# Design review: a minibinder for a PD(D/E)XK endonuclease domain

A phenylalanine on a strand of the target marks this site, with leucines nearby and a border rich in lysine and arginine. The target is a PD(D/E)XK endonuclease domain-containing protein from the Terrabacteria group, possibly one domain of the full protein. Every structure and effect described here comes from a prediction model, and no binding was measured.

Target sequence: MAKTPRIDNALIGAAGVHFVASELSRRGLIALPTTRNTRGIDVVIVDTNGRWYANVQVKTSKKKARFWLLGKKFLEFSGRNNYYAFVRFLSDERRFEVFLERADNVLRRAQRVQEERRRKGSKTLPSWHLPKDETQLTKVRQQWEAFGTSLG

Starting binder sequence: MEEEDIEYFKDYLVKFAELFERYGIDPDQEVDGDGFDFDGSGKMSPEAIVNAMLFVSNALEEGLDNEDDISEEQVDEILDMAEDVLDRVEELE

Structure prediction before any mutation:
């Protein structure tokens, strides 16, 4: 008897995007999932007064990951209005967990990790890794206020 | 990602799934995402090999989840890692 498969790969990615958009909307932001993902931007955020915006790239893992692969164009996703939402599915708890980080911070850390591991002769992939320190982990876990908004 | 690479990823995932079942390894457990190191002597504890299996299995799945966004370099690196891990498991058996 074949086991019932978990969520299909394409569907879990879509679920992650919608989850992030829902959480942002609940917090008073206009969160617009994109209909075309040719630029890697999955959600556009606008404050309710239209004074600022943010672009969010969502990376979803089907497992309780401690790292996410960055795309082949990760060097191109930089700038102060760009963010990553790293999403993982906690299968025991059957819920999503989200980690938010500025794209510029993601880029700097990924490049530093790659250089450090290359000096050791270790293999590496362009990726973002959860901080091991609990204090730093708390700073990135579901820090939705990072988008610096309040309903005017 | 090319069709041939997708089939390699799937084939490796089947192999890792069989090993996880054989050795009672929970494929959904947390993975140390710092990577792993095959340089030097190349010897790894059984615990380190299990973490490497989980790491590579997760990387294979991430590649399939993001086949339009993964580079050829990343594909080659993941395939190399998969074969390296399988070789280490076979040496333990």

The binder is an acidic, 93-residue miniprotein. In the starting model, its second helix lies against target F67 and L69, its third helix covers target L125, and its loops reach toward the basic border. Mutations always refer to the binder.

Design 1. A59P changes an alanine in the second helix that only grazes target L69 and L125. The mutation is predicted to destabilize the complex, and the starting binder stays. No reliable binding pose emerges. Proline lacks a backbone NH and tends to kink helices, so it probably disturbs the helix that faces this part of the site.

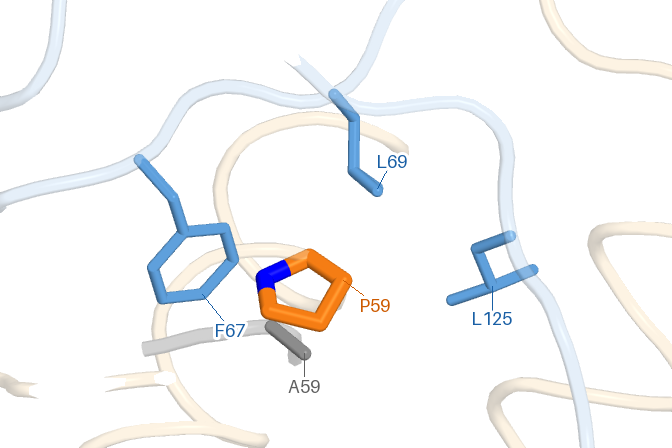
Binder mutation A59P near target F67, L69 and L125, with the old side chain gray, the new one orange and target residues blue. These views use one predicted model apiece and draw its polar contacts as dashes; the discussion ignores those that don't recur across predictions.

Design 2. E30H, D39Y, E61K and E77A replace acidic residues together. In the loops, binder E30 forms salt bridges with target R66 and R88, and D39 brushes target K120, G121 and S122. In the helices, binder E61 pairs with target K63, and E77 rests on target L125. The predicted effect is negative, and the set is dropped. The model cannot place this binder with confidence. Losing so much negative charge opposite a basic surface is a plausible cause, though no single mutation can be blamed.

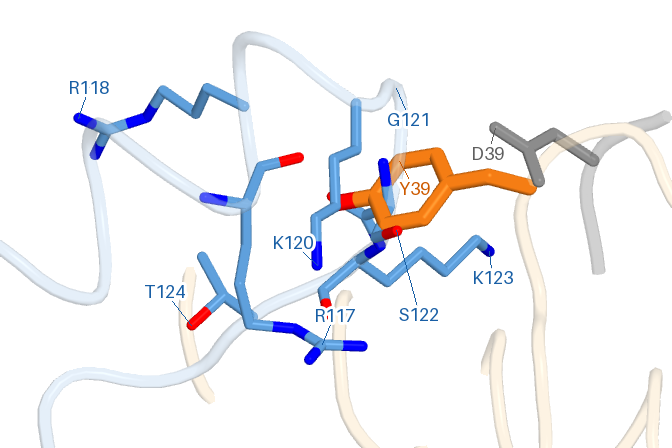
D39Y, with the variant laid onto the earlier pose, beside target R117, R118 and K120 through T124.

Design 3. A59V alters the helical alanine that lies just within reach of target L69 and L125. The modelled interface improves, making this the best design so far. The valine packs against target F67. Elsewhere, binder V31 gains backbone-to-backbone hydrogen bonds with target K64 and R66, and binder E62 bonds to the backbone of target L69, while binder G33 loses its bond to target H129. Valine probably fills space that alanine leaves empty, without the backbone disruption of proline.

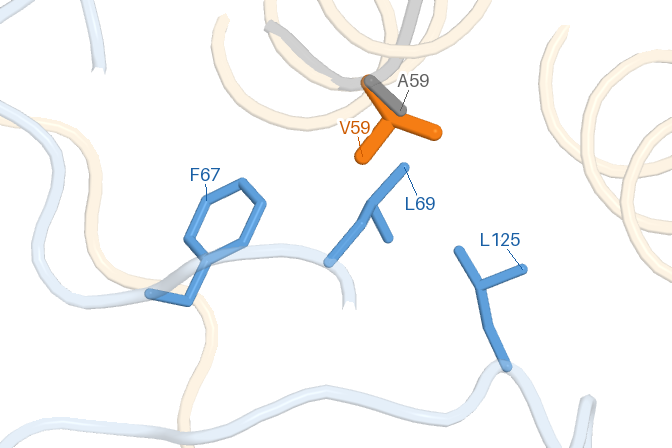
A59V with target F67, L69 and L125.

Design 4. I70F, added to the A59V binder, replaces a loop isoleucine that makes only glancing contact with target K72. This is predicted to boost binding greatly, and the mutation is kept. The new ring packs on target L69 and L125, and binder F36 gains packing against target R117, L125 and S127. Some polar contacts go, including the salt bridge from binder D32 to target K132. The likely gain is a more continuous nonpolar core, with binder F36 and F70 both bearing on the same target leucines.

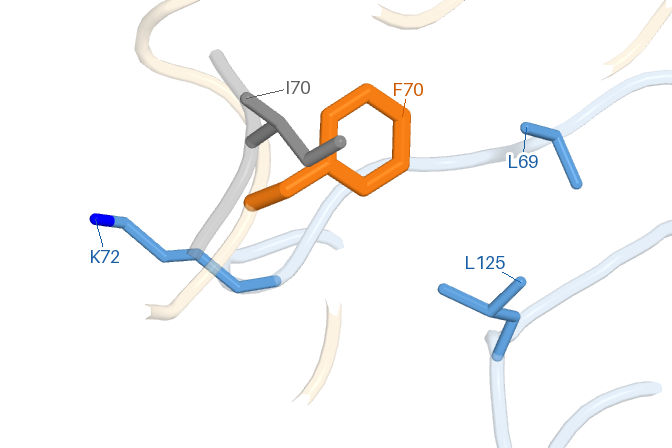
I70F with target L69, K72 and L125.

Design 5. D68Y exchanges a loop aspartate at the fringe of target K72 for tyrosine. The modelled interface deteriorates sharply, so the binder with A59V and I70F remains the best design so far. The tyrosine finds no lasting partner, and binder F36 loses its packing on target R117 and S127, although salt bridges form elsewhere. Local contacts do not explain so large an effect. The aspartate may help shape the loop that carries binder F70.

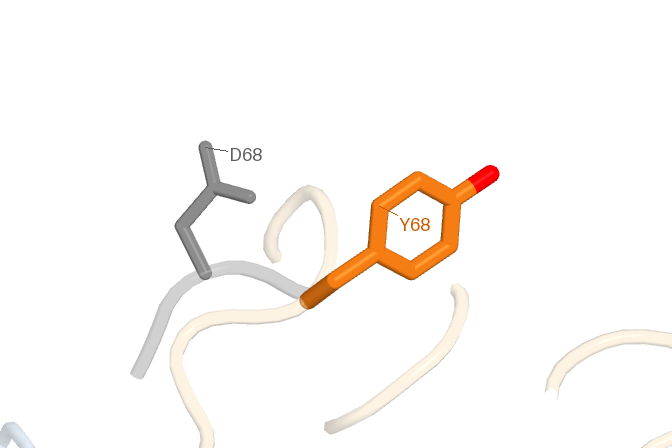
D68Y, with no target residue close enough to be drawn.

Design 6. E30Y replaces the loop glutamate that packs on target K64 and R66 and forms salt bridges with R66 and R88. The change is predicted to destabilize the complex severely and is discarded. Tyrosine keeps only the packing on target K64, and neighboring binder V31 loses its backbone hydrogen bonds to target K64 and R66. A neutral ring cannot balance the arginines as a carboxylate does, which suggests that the charge pairing also holds the adjacent backbone in register.

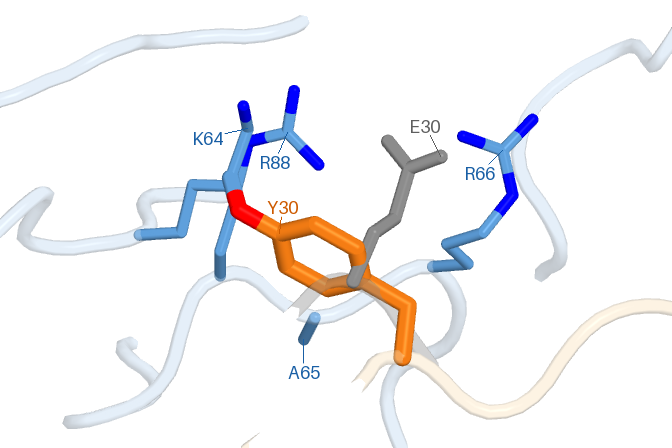
E30Y with target K64, A65, R66 and R88.

Design 7. F36E puts a carboxylate in place of the loop phenylalanine nestled among target F67, L69, R117, L125, S127 and H129. The predicted effect is strongly negative, and the phenylalanine stays. The glutamate merely skims target S122. Binder F70 also loses contact with target L125, and binder D37 loses its salt bridge to target R117. Despite the nearby arginine, this largely nonpolar pocket appears to need a hydrophobic ring, and burying a charge there would be costly.

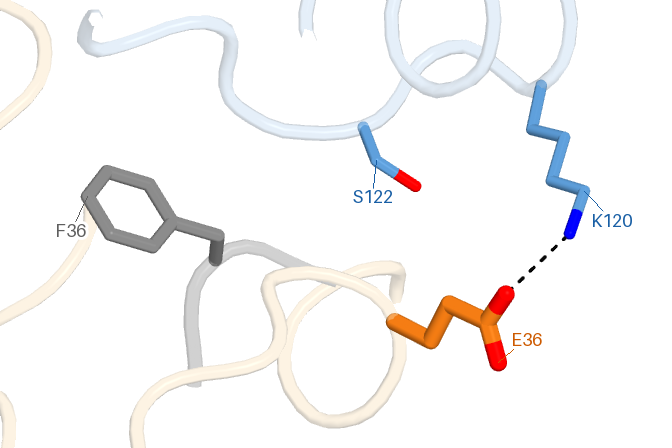
F36E near target K120 and S122, with the old binder laid onto the new pose.

Design 8. E30G, G33P, F36H and N58T come as a set. Binder E30 pairs with target R66 and R88, G33 lightly touches target F67, R117 and H129, F36 fills its pocket, and N58 in the second helix rests on target F67. Together they are predicted to diminish binding greatly, and none is kept. The proline packs on target R66, F67 and H129, and the threonine bonds to target K63. However, the glycine forms no salt bridges, the histidine has no stable contact, and binder V31 loses its backbone pairing. The losses at binder positions 30 and 36 are the likeliest causes, given the single mutations there.

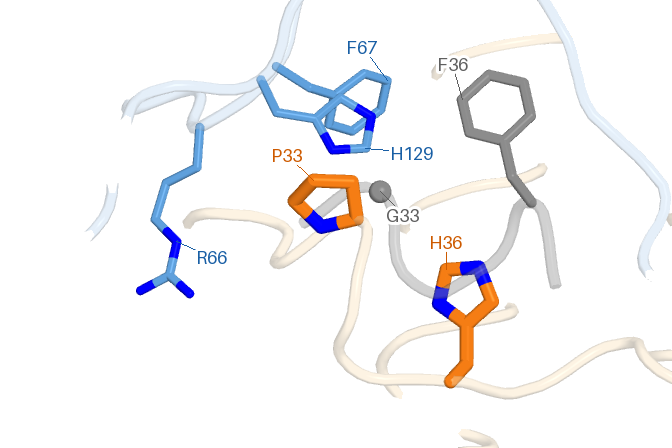
F36H and G33P near target R66, F67 and H129, with the old binder laid onto the new pose.

Design 9. F55I changes a phenylalanine in the second helix that packs against target F67. The modelled interface deteriorates, and the best design so far is unchanged. Isoleucine still reaches target F67, but binder V31 and D32 lose packing on target A65 and R66, and binder D37 trades its salt bridge with target R117 for simple contact. The flat ring may fit better than a branched side chain, though the contacts leave the reason uncertain.

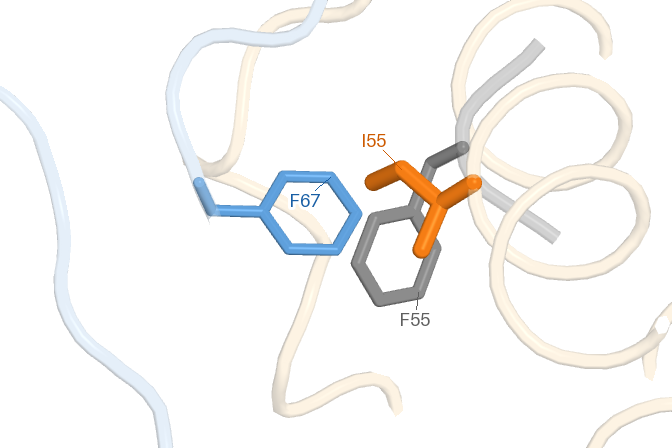
F55I with target F67.

Design 10. K10D, D28E, E67W and Q74D are made together. Binder K10 in the first helix and E67 in a loop have no consistent target partners. Binder D28 grazes target K63, K64 and S91, and Q74 in the third helix packs on target L125. The combination is predicted to diminish binding and is set aside. The new D10 and E28 make only faint contacts, the tryptophan finds no partner, and D74 stays on target L125. Binder F36 loses its packing on target R117 and L125, which may explain the decline, but the responsible mutation is unknown.

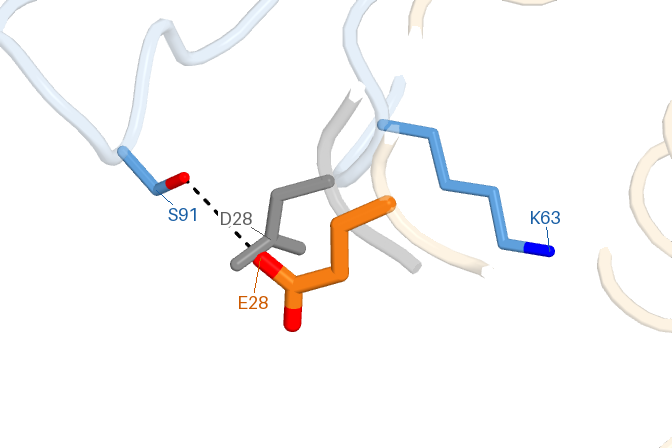
D28E with target K63 and S91.

Design 11. K10L, E30P, G33Q and E61K form this design. Binder K10 has no regular contact, and E30 pairs with target R66 and R88. Binder G33 sits loosely by target F67, R117 and H129, and E61 by target K62 and K63. A large predicted destabilization follows, and the set is rejected. No dependable pose is found. Removing the E30 carboxylate and placing a lysine beside target lysines could both contribute, but their effects cannot be separated.

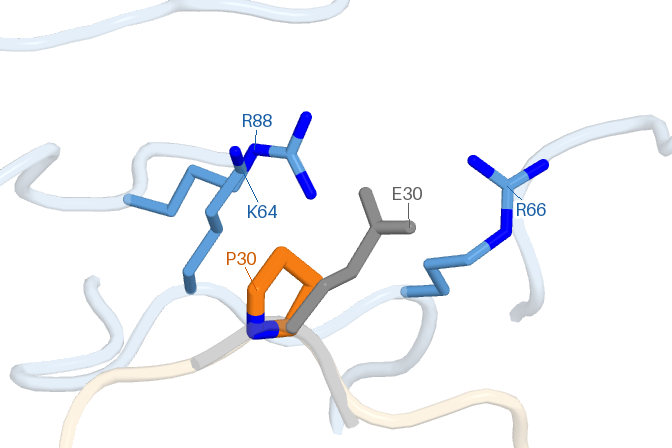
E30P, with the variant laid onto the earlier pose, beside target K64, R66 and R88.

Design 12. F36S substitutes a small polar side chain for the ring enclosed by target F67, L69, L125 and their neighbors. The modelled interface deteriorates greatly, so binder F36 is retained. Serine makes no sustained contact, and binder F70 again loses target L125. Since a neutral replacement fares badly too, the missing ring probably matters more than the charge introduced in design 7.

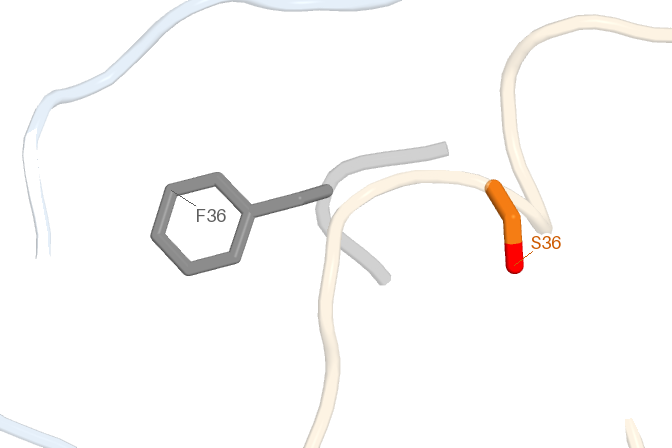
F36S, with the old binder laid onto the new pose and no target residue close enough to be drawn.

Design 13. V31I enlarges the loop valine that packs on target A65 and F67 and pairs its backbone with target K64 and R66. The predicted effect is essentially neutral, and valine stays. Isoleucine preserves the backbone bonds and packs on target K63 and A65. This position seems to work mainly through its main chain, which either branched residue can present.

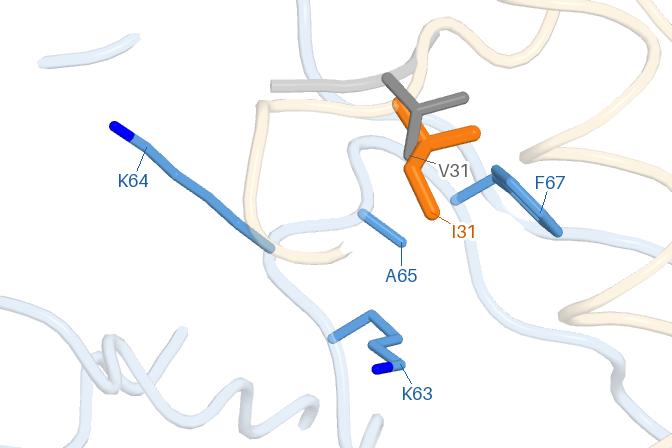
V31I with target K63, K64, A65 and F67.

Design 14. Q74I replaces the glutamine in the third helix that lies against target L125. Predicted binding diminishes steeply, and the mutation is not carried forward. Isoleucine packs on target P126 instead, and binder F36 loses contact with target R117 and L125, as it does in design 10, which includes Q74D. Glutamine's length and neutral amide may help seat the helix without disturbing the neighboring core.

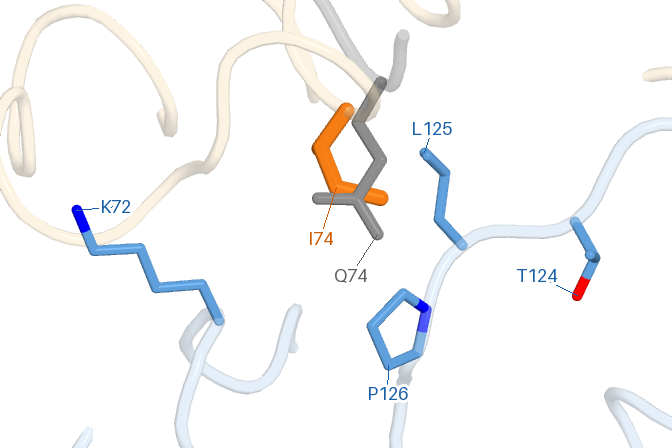
Q74I with target K72, T124, L125 and P126.

Design 15. D39T, N58V, E62Q and E77T are introduced together. Binder D39, in a loop, has no steady partner. In the second helix, binder N58 packs on target F67 and E62 on target L69. In the third, binder E77 contacts target K123 and hydrogen bonds to T124. The set is predicted to stabilize the complex and is kept. The new T39 packs on target S122, V58 on target K63 and F67, and T77 on target L125. Binder Q62 hydrogen bonds to target S61 and the backbone of target F67 and L69, plausibly because an amide can both donate and accept. Binder V31 loses some packing and D37 its salt bridge, and no one mutation can be credited with the net gain.

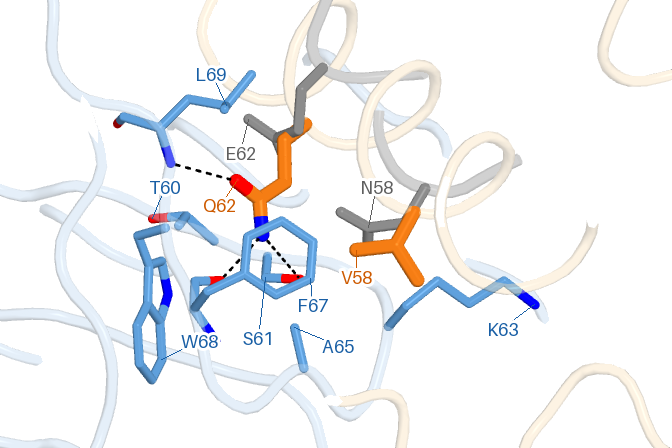
E62Q and N58V with target T60, S61, K63, A65, F67, W68 and L69.

Design 15 is the best overall, carrying D39T, N58V, A59V, E62Q, I70F and E77T. Its interface is modelled with confidence, and it is predicted to bind far better than the starting binder.

Final binder sequence: MEEEDIEYFKDYLVKFAELFERYGIDPDQEVDGDGFDFTGSGKMSPEAIVNAMLFVSVVLEQGLDNEDDFSEEQVDTILDMAEDVLDRVEELE

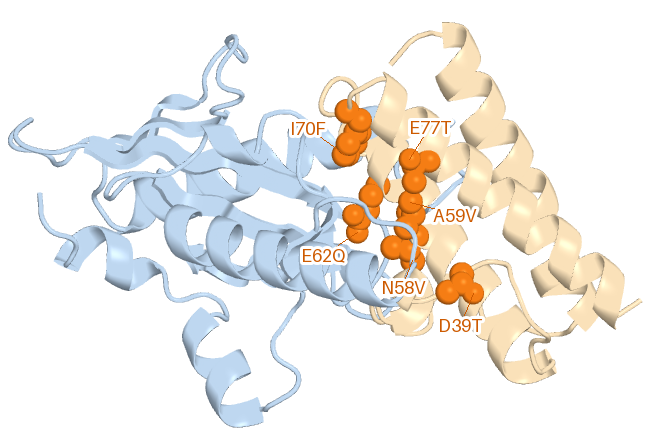
The final complex, with the target pale blue, the binder pale orange and side chains that differ from the start shown as orange spheres.

The predictions favor a binder that covers target F67, L69 and L125 with a nonpolar core: phenylalanine at binder positions 36, 55 and 70, and valine at 59. Around that core, they favor glutamate at 30 for target R66 and R88, valine or isoleucine at 31 for backbone pairing, aspartate at 68 and glutamine at 74. Binder T39, V58, Q62 and T77 are supported only as a group.

The predictions argue against proline at binder position 59, polar or charged replacements at 36, and tyrosine at 30 or 68. Both sets containing E61K also fare poorly, so positive charge facing the target's lysines deserves caution. Added hydrophobicity is favored where it reaches the central patch and leaves the surrounding salt bridges and backbone pairing largely intact.